Scientist: The target is a YdhG-like domain-containing protein from Acetobacterium bakii, possibly just one domain of it.

Its sequence is: MDKKAIKFESIDEYINQFPNEIQEKLTQLRETIQSAAPQAQEKISYQMPTFYFHGNLVHFAAYKNHIGFYPTPAGIEKFHKQLTAYKHAKGSIQFPMDEPLPLDLIAEMVRARIVENERKASYKKNKE

The starting design, a 70-residue minibinder, is: QNYDELIQEEVGRLVPLGPEYAKSEEKFEEYKKMVKALIERIKKGKKKDQDGIDLLEAALKETERDLKNQ

The predicted pose of the binder on its target:
């Protein structure tokens, strides 16, 4: 996270603030999410890259020694066995900056978030 | 004033500060107070921002873990 923490207007703008090595890793993550969620909109929420499809899907951010990935608590609960190698909390996962990203796992988590958001959107529509 | 925009800005500012506040029990208690206060503001708002609450709770847990693992 940039210590200046000024409002970013796009994921491009967010990524551009980092050194090339970090930009490459963030771009790899962004492209994996795009492939898993081709209908999702990119935006900035909470000063972080965010993908949106019937609600926020995932957020991510770069820190000094890791990338923070935030697929919501529901997005993590289903994958707790696959996440034993990573520091994580109820709604967050830390991917070490000096290791390859688990792109297949990330894609699986994004797809699960799509299903959950579609389910919630269908329920909300019926209540209106 | 845009309440949702202000909340998102405060969440975005506070979440990445965890590592700085994991350096001592005193700093962690300061962080915990700020995080819990923001969560309460979100809960009192008309539009419950569960995503913001989830981010703040994760940051608090990560910071607590970092403090204990020093």
């Amino acid at each position: 996270m940039d210590k200046k923490a000024i409002k970013f207007e796009s994921i491009d703008e967010y990524i551009n603030q980092f050194p090339n090595e970090i930009q490459e890793k963030l771009t790899q993550l962004r492209e994996t999410i795009q492939s898993a969620a081709p209908q999702a909109q990119e935006k900035i929420s909470y000063q972080m890259p965010t993908f949106y499809f019937h609600g926020n899907l995932v957020h991510f951010a770069a820190y000094k020694n890791h990338i923070g990935f935030y697929p919501t608590p529901a997005g993590i609960e289903k994958f707790h066995k696959q996440l034993t190698a990573y520091k994580h909390a109820k709604g967050s996962i830390q991917f070490p900056m000096d290791e390859p990203l688990p792109l297949d796992l990330i894609a699986e988590m994004v797809r699960a978030r799509i299903v959950e958001n579609e389910r919630k959107a269908s329920y909300k529509k019926n209540k209106e | 004033q845009n309440y949702d925009e202000l909340i998102q800005e405060e969440v975005g500012r506070l979440v990445p500060l965890g590592p700085e506040y994991a350096k001592s029990e005193e700093k962690f208690e300061e962080y915990k107070k700020m995080v819990k206060a923001l969560i309460e503001r979100i809960k009192k708002g008309k539009k419950k921002d569960q995503d913001g609450i989830d981010l703040l709770e994760a940051a608090l847990k990560e910071t607590e873990r970092d403090l204990k693992n020093q």

Where does it sit?

Colleague: On a patch of strands and loops. Binder helices 1 and 3 and loop residue D49 gather around target Y46, and helix 3 continues past target Y70 toward S92, Q94 and H88. All structures and binding changes here are computed predictions, not laboratory measurements.

Scientist: Does binding get worse or better with D54→I?

Colleague: Worse, the prediction says. Both side chains rest against target P73 from helix 3, so the contacts don't explain the drop. D54 stays.

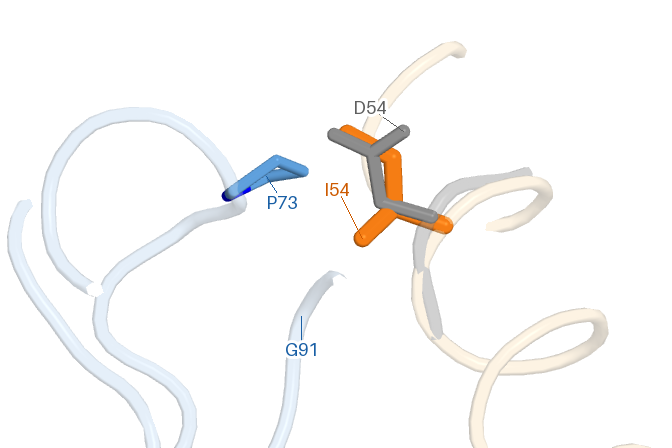
D54→I near target P73 and G91, with the old side chain gray, the new one orange and target residues blue. Only one of the repeated predictions is pictured each time, with dashes for its possible hydrogen bonds; the text goes by what most predictions agree on, which may be fewer bonds.

Scientist: Would E9→F, D49→N and E57→D together bind better or worse than the baseline, our best design so far?

Colleague: Far worse, as modelled. In helix 1, E9 only grazes target Q47, whereas F9 lies against target A5 and Q47 and hydrogen-bonds to Q47 through its backbone. Binder N49 keeps its hydrogen bond to target Y46 but stops packing there, and binder K61 leaves target A89. Position 57 has no lasting contact either way. No single substitution can be blamed.

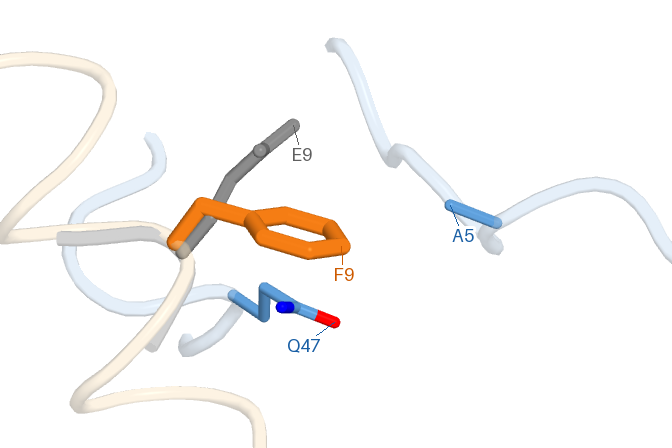
E9→F beside target A5 and Q47.

Scientist: Does the mutant with Q8→Y, G12→L and L55→H bind more tightly or more loosely?

Colleague: Far more loosely, by prediction, and it has no reliable placement. In the baseline, binder Q8 touches target Y46, binder G12 skims target Y46 and Q47, and binder L55 nestles among target Y46, M48, H59 and Y70. Polar histidine may suit that largely hydrophobic pocket poorly, or the larger helix 1 residues may crowd it.

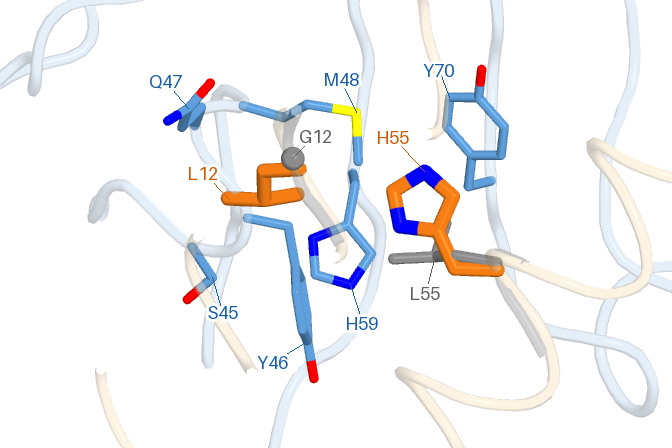
L55→H and G12→L laid onto the earlier design's pose, near target Y46, Q47, M48, H59 and Y70.

Scientist: Do T63→A, R65→M and N69→E change how well the binder sticks?

Colleague: Yes, they improve predicted binding, and this mutant becomes the baseline. All lie in helix 3. Binder R65 hydrogen-bonds to the backbone of target H88, while M65 instead leans on target K87. Position 69, previously free, forms a salt bridge with that lysine, as does binder D66. Position 63 stays out of contact. Removing a positive charge and adding a negative one plausibly suits the lysine, though the individual effects aren't separated.

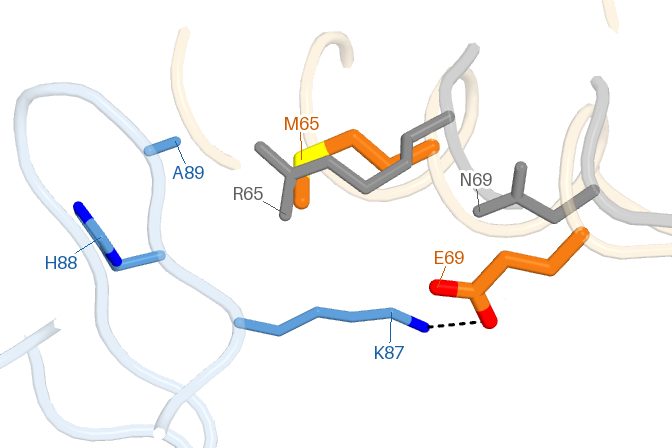
R65→M and N69→E beside target K87, H88 and A89.

Scientist: Does V11→R with E62→P and E69→R bind more poorly or more strongly?

Colleague: Far more poorly in the prediction, and in a different pose. Binder position 11 loses target Y46, position 62 loses its hydrogen bonds to target S92 and Q94, and R69 puts a positive charge beside target K87. Repulsion could contribute, as could proline disrupting helix 3.

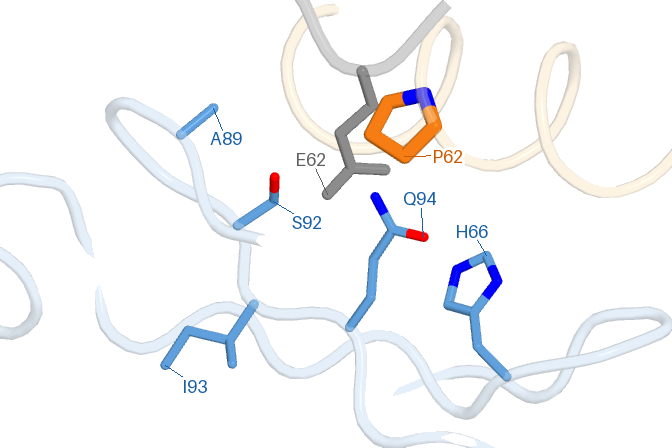
E62→P near target A89, S92 and Q94.

Scientist: Is binding worse or better with Q8→I, D51→Y and G52→E?

Colleague: Much worse, the model suggests. Binder I8 still touches target Y46. Early in helix 3, Y51 trades a hydrogen bond with target N56 for one with H59 and reaches T72, while binder E52 packs and bonds with target Y46, which glycine holds through its backbone. But binder D49 loses target Y46, and binder L55 loses target M48. The added bulk may displace these neighbours.

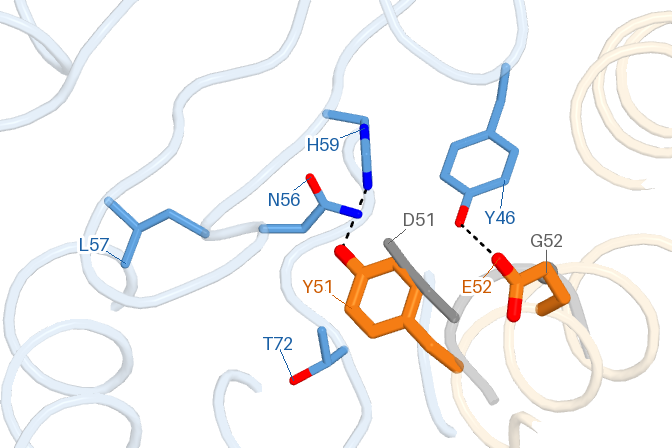
D51→Y and G52→E among target Y46, N56, H59 and T72.

Scientist: Would Y21→Q alone bind better or worse than the baseline?

Colleague: Far worse, as computed. Y21, in helix 1, has no stable target contact, yet the mutant sits differently, with Q21 brushing target A5 and Q17. The contacts don't explain this; perhaps the tyrosine supports the binder's own fold.

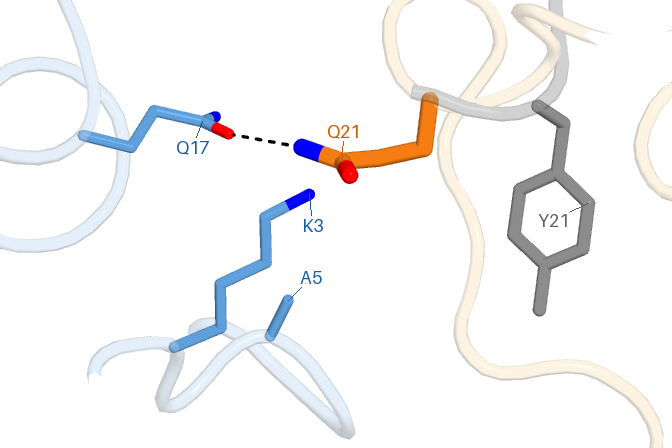
Y21→Q near target K3, A5 and Q17, with the old binder laid onto the new pose.

Scientist: Is the hold tighter or looser with E9→K, E62→R and E69→A?

Colleague: It is predicted to be much looser. Binder E9 and E69 form salt bridges with target K7 and K87 in this baseline, and both vanish, along with binder M65's contact. Binder R62 reaches target K87 and the H88 backbone but gives up the bonds to target S92 and Q94. Making this face more positive probably suits those lysines badly.

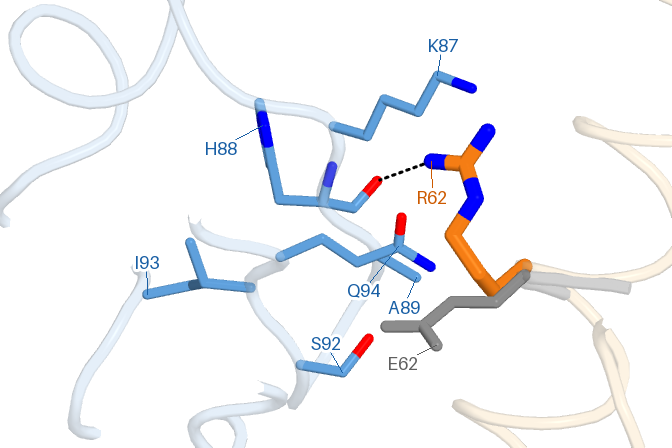
E62→R near target K87, H88, S92 and Q94.

Scientist: Does E62→R by itself change how well it sticks?

Colleague: Yes, it makes modelled binding far worse. The arginine still lies against target Q94 and finds a hydrogen bond to target Y70, but the bonds to target S92 and Q94 disappear. This isolates position 62, and suggests the spot wants a hydrogen-bond acceptor like glutamate rather than a long, positive donor.

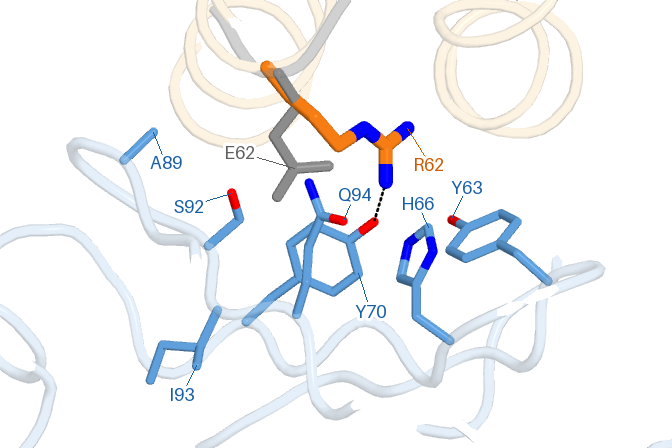
E62→R near target Y70, S92 and Q94.

Scientist: Does P16→L bind more poorly or more strongly?

Colleague: More strongly, by prediction, so it joins the baseline. In helix 1, proline hardly reaches target Y63, whereas leucine settles against it. Binder P19 now meets that tyrosine too, and binder E9 gains a backbone hydrogen bond to target Q47. Leucine likely offers the ring more hydrophobic surface, and removing proline may also regularize the helix.

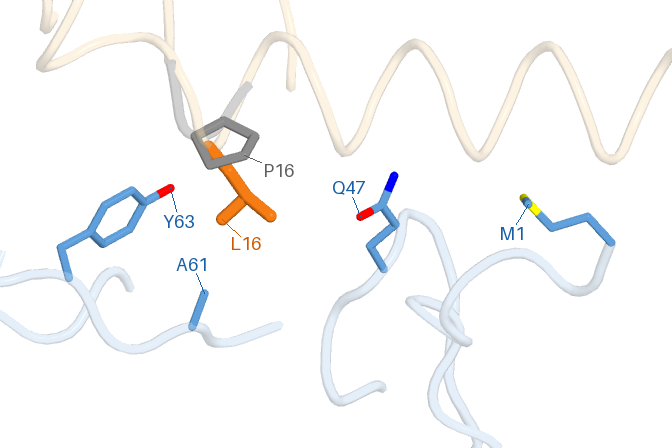
P16→L near target Q47, A61 and Y63.

Scientist: Does binding get worse or better with E9→D, D49→N and L55→E?

Colleague: Far worse, the prediction says, with no trustworthy pose to read contacts from. Burying a charge where binder L55 meets target Y46, M48, H59 and Y70 is a plausible cause. However, the other substitutions alter residues that hold target Q47 and Y46, so they may share the blame.

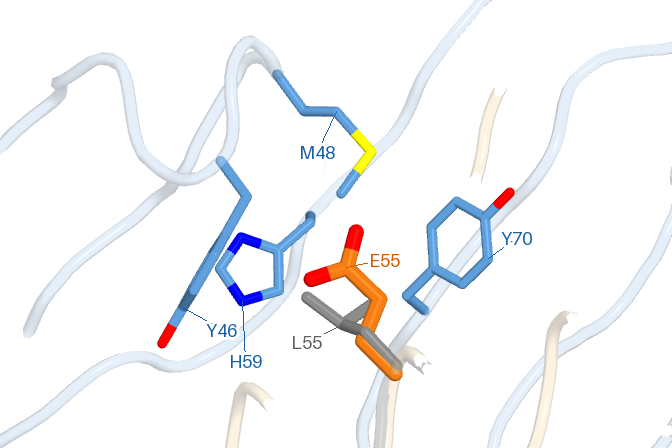
L55→E laid onto the earlier design's pose, among target Y46, M48, H59 and Y70.

Scientist: Would L16→F, M65→Q and D66→T bind better or worse?

Colleague: Neither; predicted binding is about the same, and the baseline stays. Binder F16 covers target Y63 as leucine does. Binder Q65 swaps packing against target K87 for a hydrogen bond to the H88 backbone, while binder T66 loses the salt bridge and E9 its backbone bond. These positions seem tolerant, though gains and losses could be cancelling.

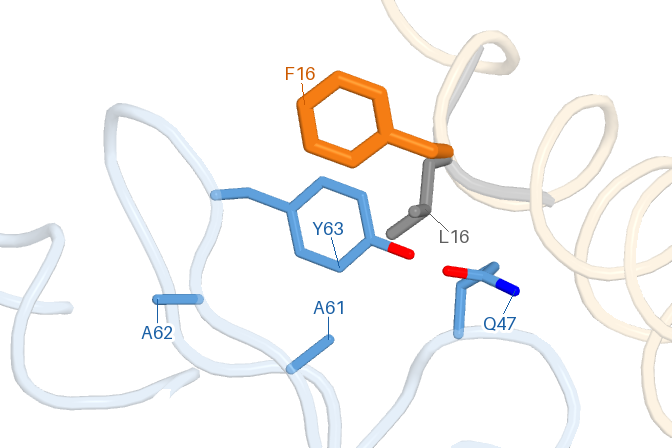
L16→F near target Q47, A61 and Y63.

Scientist: Does G12→L with L16→I and E62→Q bind more tightly or more loosely?

Colleague: Far more loosely, as modelled, and its placement is uncertain. Leucine may not fit where binder G12 approaches target Y46 and Q47, isoleucine may meet target Y63 differently, and glutamine removes the charge facing target S92 and Q94. Without dependable contacts, these remain guesses.

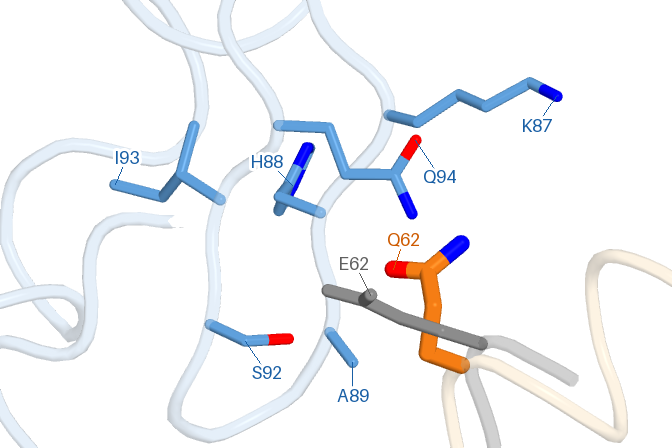
E62→Q near target H88, S92 and Q94.

Scientist: Do E9→A, G12→Y and E69→Q change how well it sticks?

Colleague: Yes, computed binding gets much worse. Binder Y12 makes fuller contact than glycine, against target Y46, Q47 and M48, but binder L55 loses target H59 and binder P19 loses target Y63. Position 9's backbone bond and position 69's salt bridge also go. The tyrosine may wedge the surfaces apart, which would fit the leucine mutants there, although position 12 never changes alone in them.

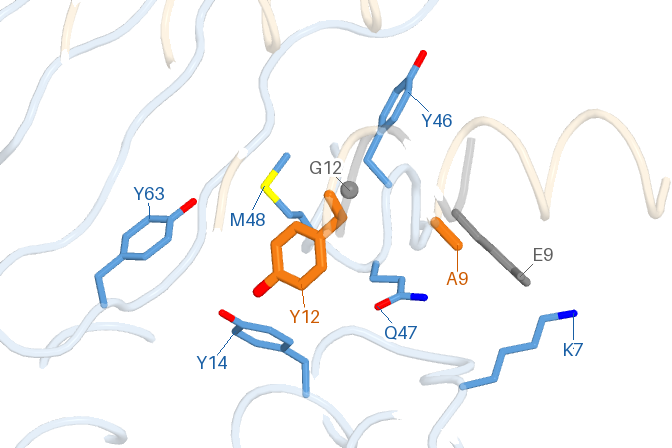
G12→Y and E9→A near target K7, Y46, Q47 and M48.

Scientist: Does Q8→S with D49→V and M65→D bind more poorly or more strongly?

Colleague: Far more poorly, by prediction. Binder S8 adds a hydrogen bond to the backbone of target Y46, but V49 cannot make aspartate's side-chain bond and scarcely meets that tyrosine. Binder D65 leaves target K87, and binder E62 loses its bond to target Q94. Simply adding an acid near the lysine doesn't guarantee a salt bridge.

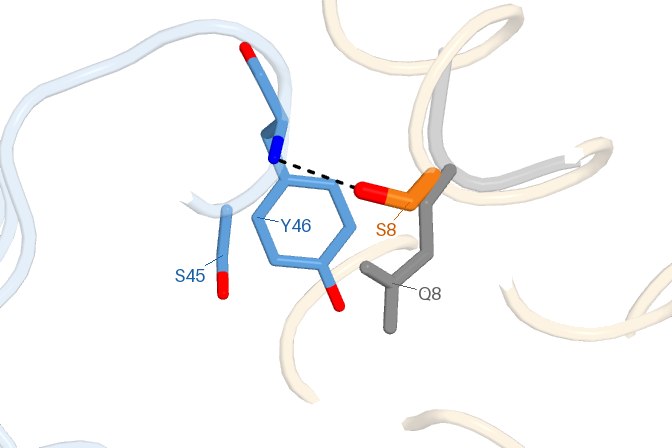
Q8→S beside target S45 and Y46.

Scientist: Is binding worse or better with E9→Y, R13→Y and D49→W?

Colleague: Much worse, in the model. Binder Y9 keeps the backbone bond to target Q47 and adds packing there and on target A5, while position 13 only skims Q47 either way. Binder W49 touches target Y46 without aspartate's hydrogen bond. That loss may matter, but binder D51 gains a bond to the same tyrosine, so the contacts give no clear explanation.

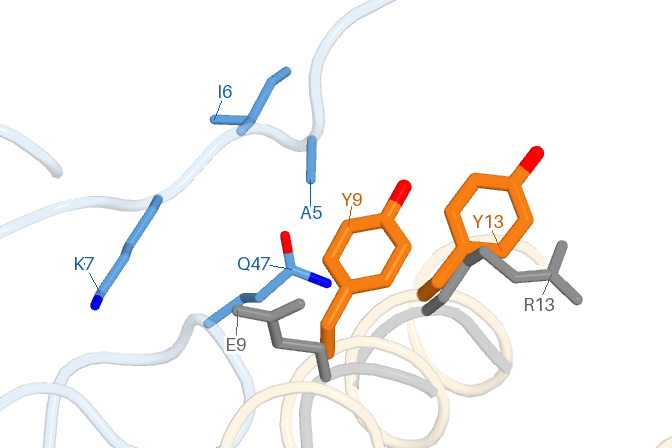
E9→Y and R13→Y near target A5, K7 and Q47.

Scientist: Which design comes out best overall?

Colleague: The one carrying P16→L, T63→A, R65→M and N69→E. It is predicted to bind far better than the start, with a confidently modelled interface.

Its sequence is: QNYDELIQEEVGRLVLLGPEYAKSEEKFEEYKKMVKALIERIKKGKKKDQDGIDLLEAALKEAEMDLKEQ

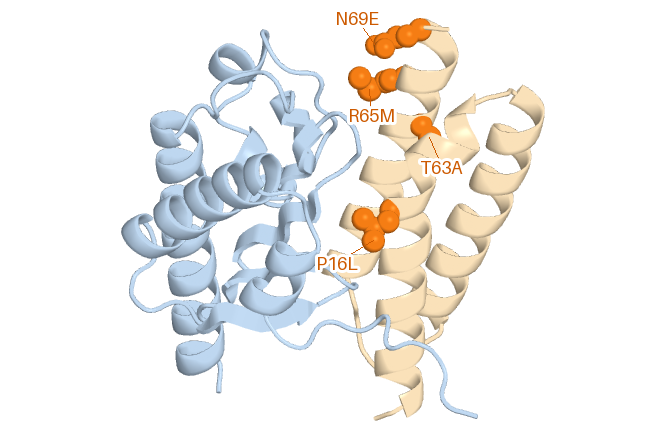
The final complex, with the target pale blue, the binder pale orange and side chains that differ from the start as orange spheres.

Scientist: So what does this target want from a binder?

Colleague: The predictions favor a hydrophobic binder L55 among target Y46, M48, H59 and Y70, with binder Q8, V11, D49, D51 and G52 surrounding Y46. They favor glutamate at binder 62 for target S92 and Q94, and leucine, or perhaps phenylalanine, at binder 16 for target Y63. Around target K87, they favor binder M65 with acids at 66 and 69, though 65 and 66 show some latitude.

On the binder, single substitutions argue against arginine at 62, isoleucine at 54 and glutamine at 21. Less certainly, combined ones argue against polar residues at 55, bulk at G12 or G52, replacing D49, and positive charge facing the target's lysines. New contacts often come with weaker predicted binding when established ones are lost.